# A nanobody against an XRE family regulator

A phenylalanine at the end of a short helix, flanked by aspartates, is the most distinctive residue of this site. A nearby N-terminal helix adds lysine, arginine and leucine side chains. The target is an XRE family transcriptional regulator from Chitinophagaceae, possibly just one domain of it, and the binder is a nanobody (VHH).

Target sequence: MNKEKRQKLIKQMIDKGDITLFKEIFDFYDITPVILHLKTNHATLTSHINNPSRLRMGKIISIADYFGVDDFKMITIVYNQIQAERKSKRRK

Starting nanobody: EVKLVESGGGLVQPGGSLRLSCAASGSIASLFAVGWYRQTPGKQRDLVADIYKKGRTLYGDSVKGRFTISRDNTKNTVYLQMNSLKPEDTAVYYCYGLDEDLDPYWGQGTQVTVSS

Every structure and binding effect described here is computed, and none is measured. Residues are numbered sequentially along each chain, not by an antibody scheme. All mutations are in the binder, and each design is compared with the parent sequence, meaning the best one so far.

## CDR2 and the target's acidic stretch

The first design carries K54F. The binder's Lys54, in CDR2, hydrogen bonds to the backbone of the target's Phe26 and lies against Asp27. The predicted outcome is a decline in binding, and the complex has no reliable pose. A phenyl ring cannot donate the lysine's hydrogen bond, which may matter while the rest of the loop stays as it is.

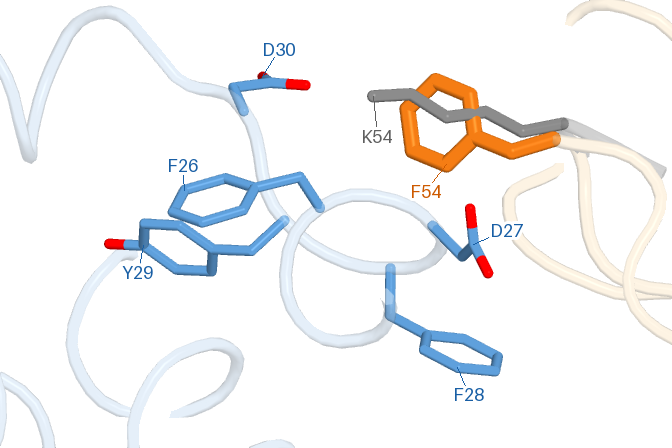
K54F beside target residues Phe26 to Asp30, with the old side chain in gray, the new one in orange and the target's residues in blue. Dashes in these pictures mark polar contacts in a single prediction; a bond that most other predictions lack is treated as absent in the text.

Y52F removes the hydroxyl from a CDR2 tyrosine that rests on the target's Phe28. As far as predicted binding goes, the mutation is detrimental. No dependable placement emerges, and since phenylalanine keeps the ring, the original packing contact does not explain the loss.

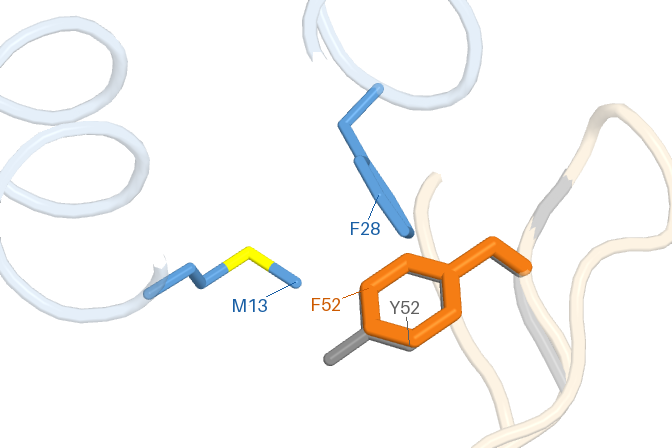
Y52F with the target's Met13 and Phe28.

K54Q+R56K alters Lys54 together with its CDR2 neighbor Arg56. The arginine forms salt bridges with the target's Glu24 and Asp27, hydrogen bonds to the Asp18 backbone and leans on Phe28. Modelled with the target, this variant appears to be a much weaker binder, and its position is uncertain. Losing a charge and a guanidinium group beside an acidic surface is a plausible cause.

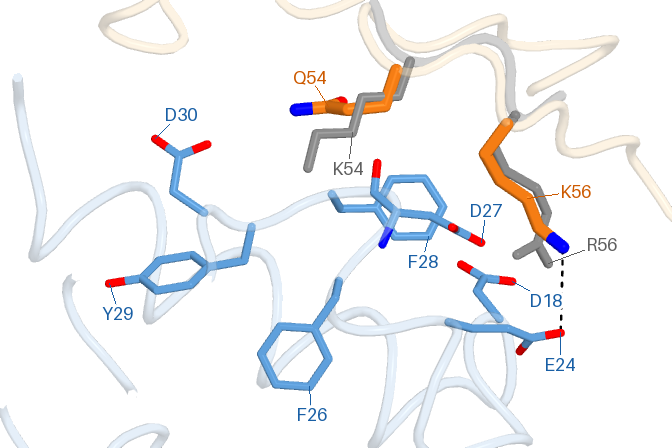
K54Q+R56K with the target's Asp18, Glu24 and Phe26 to Asp30.

R56K is next made alone, changing the same salt-bridging arginine while Lys54 stays. The binder's predicted hold on the target is weaker, again without a trustworthy pose. Positive charge at position 56 is evidently not sufficient, perhaps because lysine cannot reach several partners as a broad guanidinium group does. The larger drop in the double mutant suggests that K54Q adds a cost of its own there.

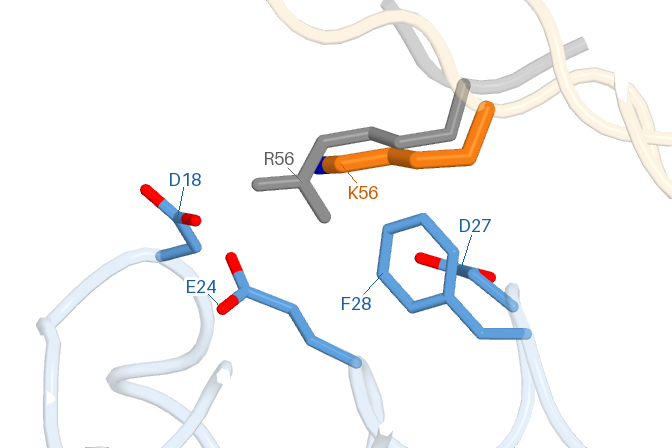
R56K with the target's Asp18, Glu24, Asp27 and Phe28.

## CDR1, CDR3 and the target's N-terminal helix

E100F+L102D changes CDR3. The binder's Glu100 hydrogen bonds through its backbone to the target's Arg6, while Leu102 sits against Lys5, Arg6 and Leu9. This design is expected to engage the target far less tightly than the parent sequence, and its binding mode is unresolved. Aspartate would put a charge against the target's leucine, and phenylalanine removes an acid near a basic helix. Either could be responsible.

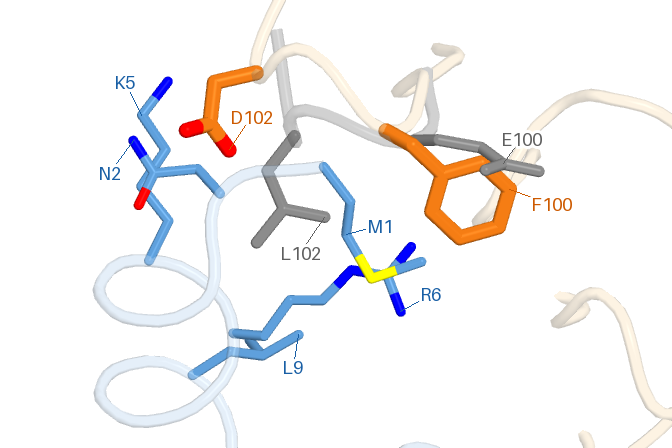
E100F+L102D laid onto the parent's pose, with the target's Met1, Asn2, Lys5, Arg6 and Leu9.

F32K+L102Y replaces that same leucine along with the binder's Phe32, a CDR1 residue that touches the target's Arg6, Leu9 and Phe28. The computed result is a large loss of binding, with no convincing pose. Lysine would bring a positive charge close to Arg6, and tyrosine may be too bulky for the leucine's place, but their effects cannot be separated.

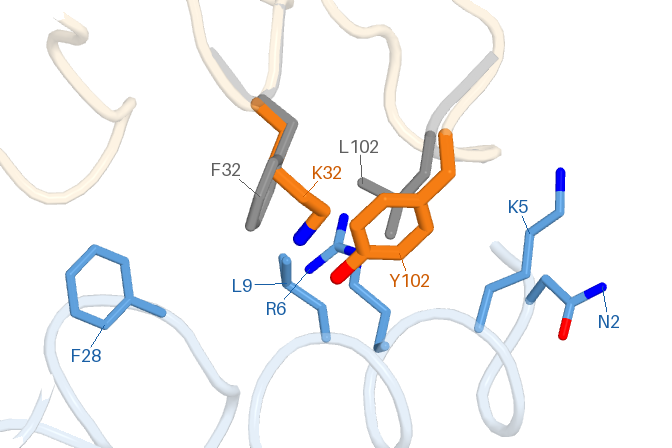
F32K+L102Y laid onto the parent's pose, with the target's Asn2, Lys5, Arg6, Leu9 and Phe28.

E100D shortens the CDR3 acid whose backbone bonds to the target's Arg6. Predicted binding is essentially unchanged. Asp100 keeps that bond and adds a salt bridge to Arg6, which brings no clear benefit, possibly because an exposed ion pair competes with water. The starting nanobody remains the parent sequence.

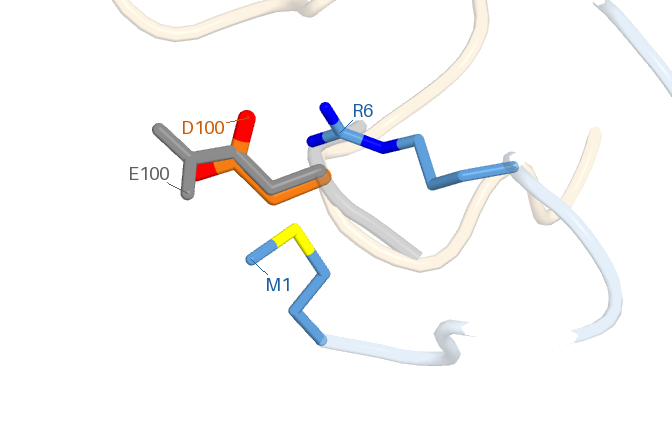
E100D with the target's Met1 and Arg6.

F32Y adds a hydroxyl to the CDR1 ring lying among the target's Arg6, Leu9 and Phe28. For predicted binding, the mutation is beneficial. Tyr32 still rests on Arg6 and Leu9 and now hydrogen bonds to the Phe28 backbone, so the gain probably comes from adding a polar anchor while keeping the ring. This design becomes the parent sequence.

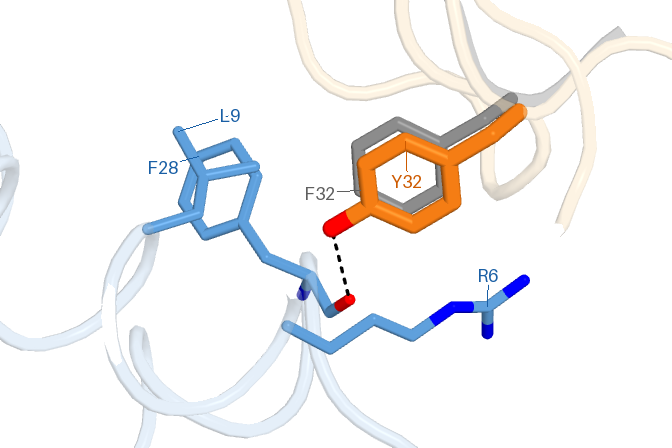
F32Y with the target's Arg6, Leu9 and Phe28.

## The surface around the target's Phe28

K54F+L102I changes both CDR2 and CDR3. In the new parent, Lys54 hydrogen bonds to the backbones of the target's Phe26 and Tyr29, touches Asp27 and forms a salt bridge with Asp30. The binder's Leu102 still meets Lys5, Arg6 and Leu9. In the model, the variant looks like a far weaker binder and has no settled pose. Phenylalanine gives up the lysine's polar contacts, and isoleucine's earlier branching may fit the helix differently, though neither is isolated here.

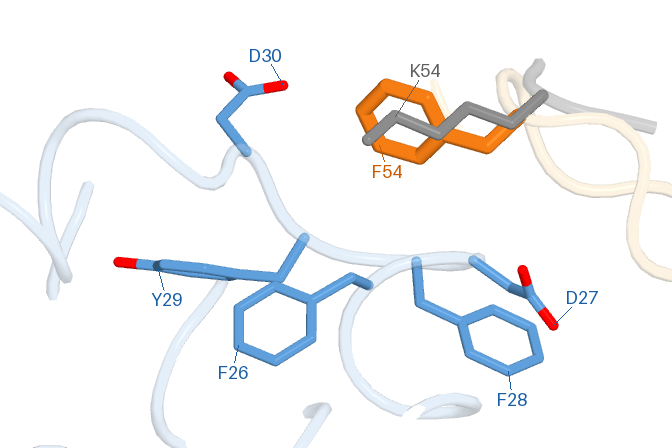
The K54F mutation of this design, with target residues Phe26 to Asp30.

Y32E puts an acid in place of the CDR1 tyrosine that contacts the target's Arg6, Leu9 and Phe28 backbone. The computed hold on the target is much weaker, and the binder cannot be placed with confidence. Although glutamate could in principle pair with Arg6, this position seems to need an aromatic surface more than a charge.

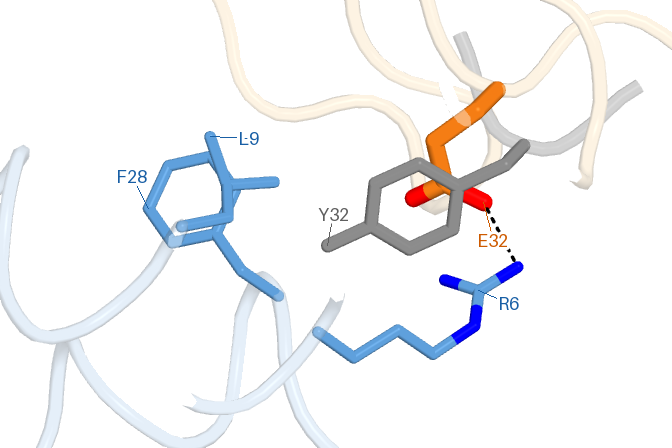
Y32E with the target's Arg6, Leu9 and Phe28.

K54F is now made alone on the Tyr32 parent, replacing the lysine that bonds to the target's Phe26, Tyr29 and Asp30. The binder is predicted to engage far less tightly than the parent sequence, with no reliable pose. In this loop, the ring apparently cannot make up for the lost polar contacts. K54F is thus enough to account for the drop in K54F+L102I, leaving isoleucine's effect unknown.

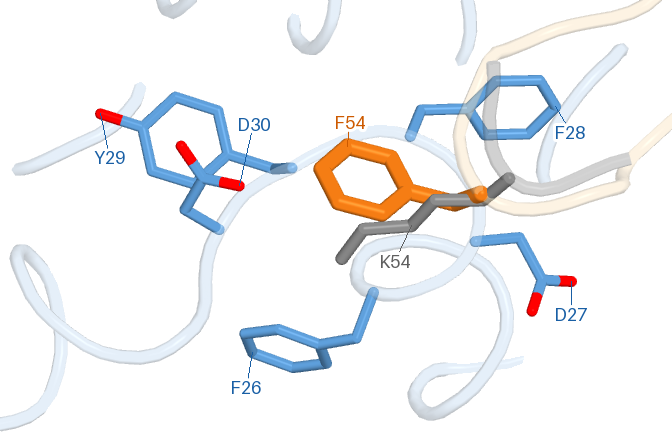
K54F on the Tyr32 parent, with target residues Phe26 to Asp30.

K54F+R56G replaces the same lysine and removes the side chain of the binder's Arg56. In this parent, the arginine bonds to the target's Asp18 backbone, lies on Asp27 and Phe28, and forms a salt bridge with Asp27. The prediction is a gain in binding. Phe54 spreads across the target's Asp27, Phe28, Tyr29 and Asp30, while Gly56 makes a backbone-to-backbone hydrogen bond with Asp27. Elsewhere, the binder's Tyr32 loses touch with Leu9, and its Asp101 loses a bond to the Met1 backbone.

The same phenylalanine is therefore unfavorable beside arginine and part of an improvement beside glycine. Removing the large side chain probably lets CDR2 settle closer, where the ring can pack. R56G is never tested alone, so the gain belongs to the pair, and both mutations enter the parent sequence.

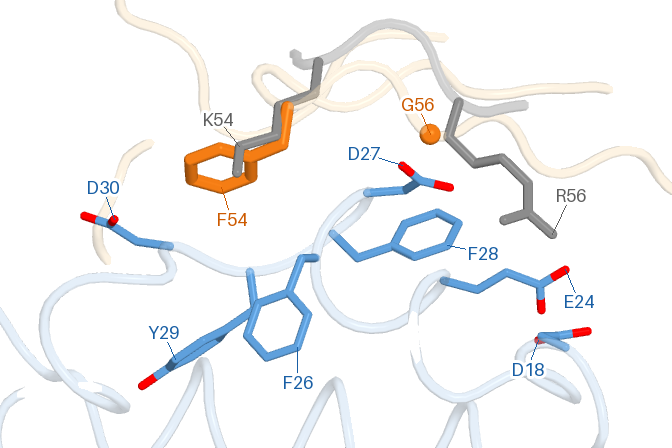
K54F+R56G with the target's Asp18, Glu24 and Phe26 to Asp30.

Y52M replaces the CDR2 tyrosine, which now lies against both Met13 and Phe28 of the target. The modelled outcome is a steep decline, with no well-defined complex. A flexible thioether may be a poor substitute for a flat ring. Together with Y52F, this suggests that both the ring and its hydroxyl matter, although the hydroxyl's role is unclear.

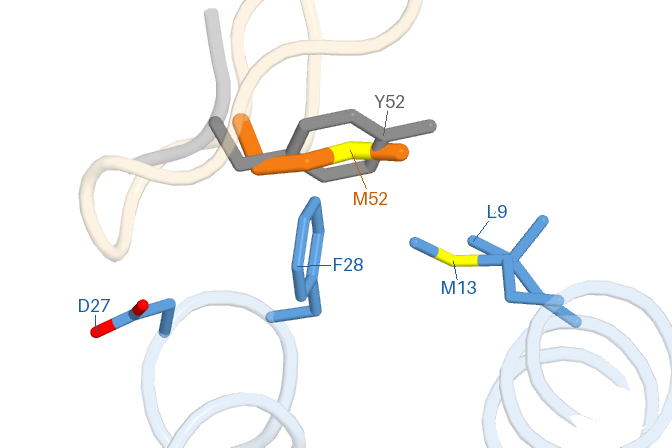
Y52M with the target's Leu9, Met13, Asp27 and Phe28.

G56Q+D103Y changes the glycine bonded to the target's Asp27 backbone and a CDR3 aspartate that only grazes Lys5. For computed binding, the combination is strongly detrimental, and the pose is uncertain. A side chain at position 56 could obstruct the close approach of CDR2, but the tyrosine may contribute too.

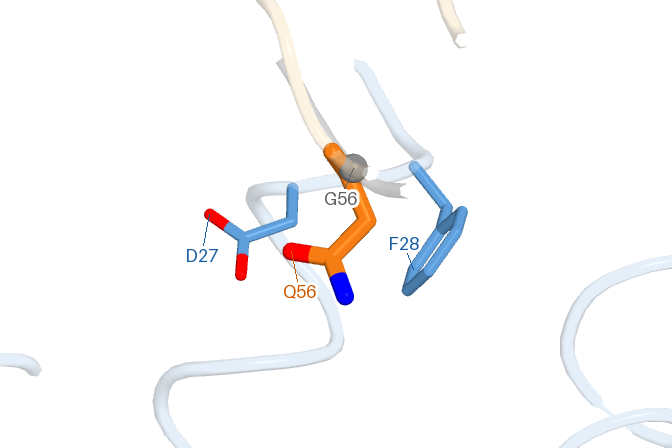
The G56Q mutation of this design laid onto the parent's pose, with the target's Asp27 and Phe28.

## The target's Arg6 and Asp30

E100D is made on the current parent, where the binder's Glu100 still bonds to the target's Arg6 through its backbone. Modelled in the complex, this variant appears to be a stronger binder. Asp100 shows the same backbone bond and, this time, no salt bridge, so the contacts do not explain the gain. A mutation that was neutral on the starting nanobody helps on this background, and it is carried forward.

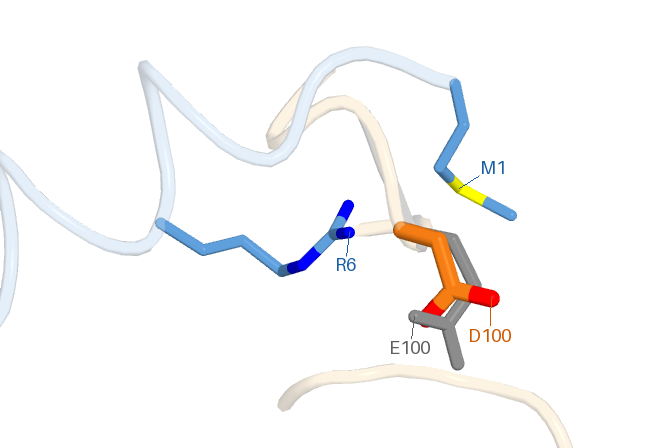
E100D on the Tyr32, Phe54 and Gly56 parent, with the target's Met1 and Arg6.

F54R+D100E replaces the ring lying along the target's Asp27 to Asp30 and restores glutamate at the backbone contact with Arg6. The predicted hold on the target is much weaker. Yet Arg54 hydrogen bonds to the Phe26 and Tyr29 backbones and forms a salt bridge with Asp30, while Glu100 gains a salt bridge with Arg6. Position 54 no longer touches the target's Phe28, however, and the binder's Leu102 loses Leu9. The new polar contacts seem not to repay the lost packing. D100E also undoes the previous gain, so arginine cannot take all the blame.

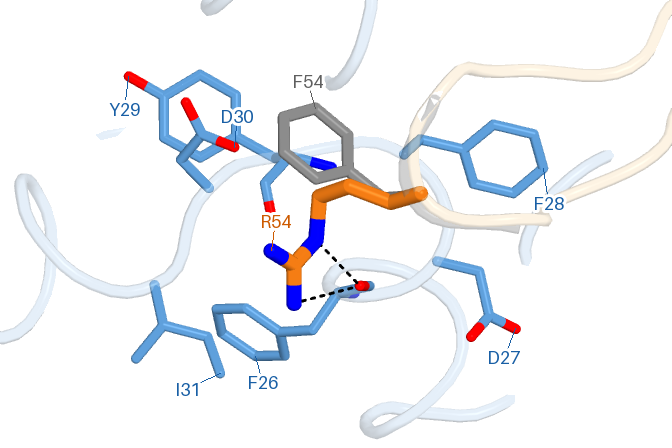
The F54R mutation of this design, with target residues Phe26 to Ile31.

## The whole interface

The best design overall is F32Y+K54F+R56G+E100D. It is predicted to bind far better than the starting nanobody, and its interface is modelled with confidence.

Final nanobody: EVKLVESGGGLVQPGGSLRLSCAASGSIASLYAVGWYRQTPGKQRDLVADIYKFGGTLYGDSVKGRFTISRDNTKNTVYLQMNSLKPEDTAVYYCYGLDDDLDPYWGQGTQVTVSS

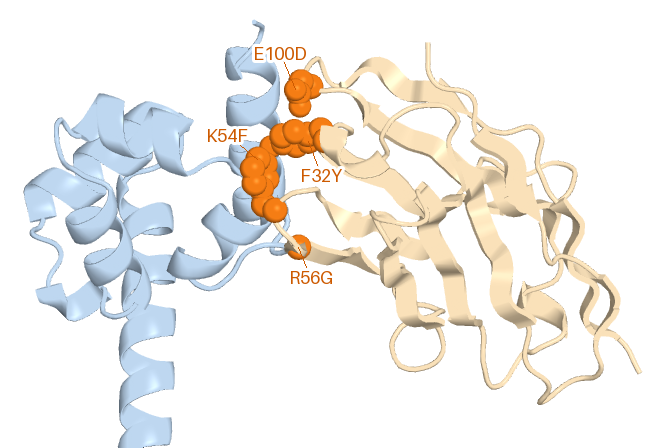
The final complex, with the target in pale blue, the binder in pale orange and the side chains that differ from the start as orange spheres.

The predictions favor a binder that surrounds the target's Phe28. Tyrosine at position 32 bonds to its backbone and rests on Arg6, tyrosine at 52 covers Phe28 and Met13, and phenylalanine at 54 lies along Asp27 to Asp30. That phenylalanine is favored only with glycine at 56, which bonds to the Asp27 backbone. The binder's Leu58, never varied, adds packing on Asp18 and Phe28.

At the target's N-terminal helix, the predictions favor aspartate at binder position 100, with the backbones of Asp100 and Asp101 bonding to Arg6 and Lys5. Leucine at 102 covers Lys5, Arg6 and Leu9 and is the safest choice, although it was only ever replaced alongside another mutation.

The models argue against a charged residue at 32, phenylalanine or methionine at 52, lysine in place of Arg56, and Phe54 beside Arg56. Extra salt bridges are no guarantee of better predicted binding on this charged surface, where close packing and backbone hydrogen bonds carry the best design.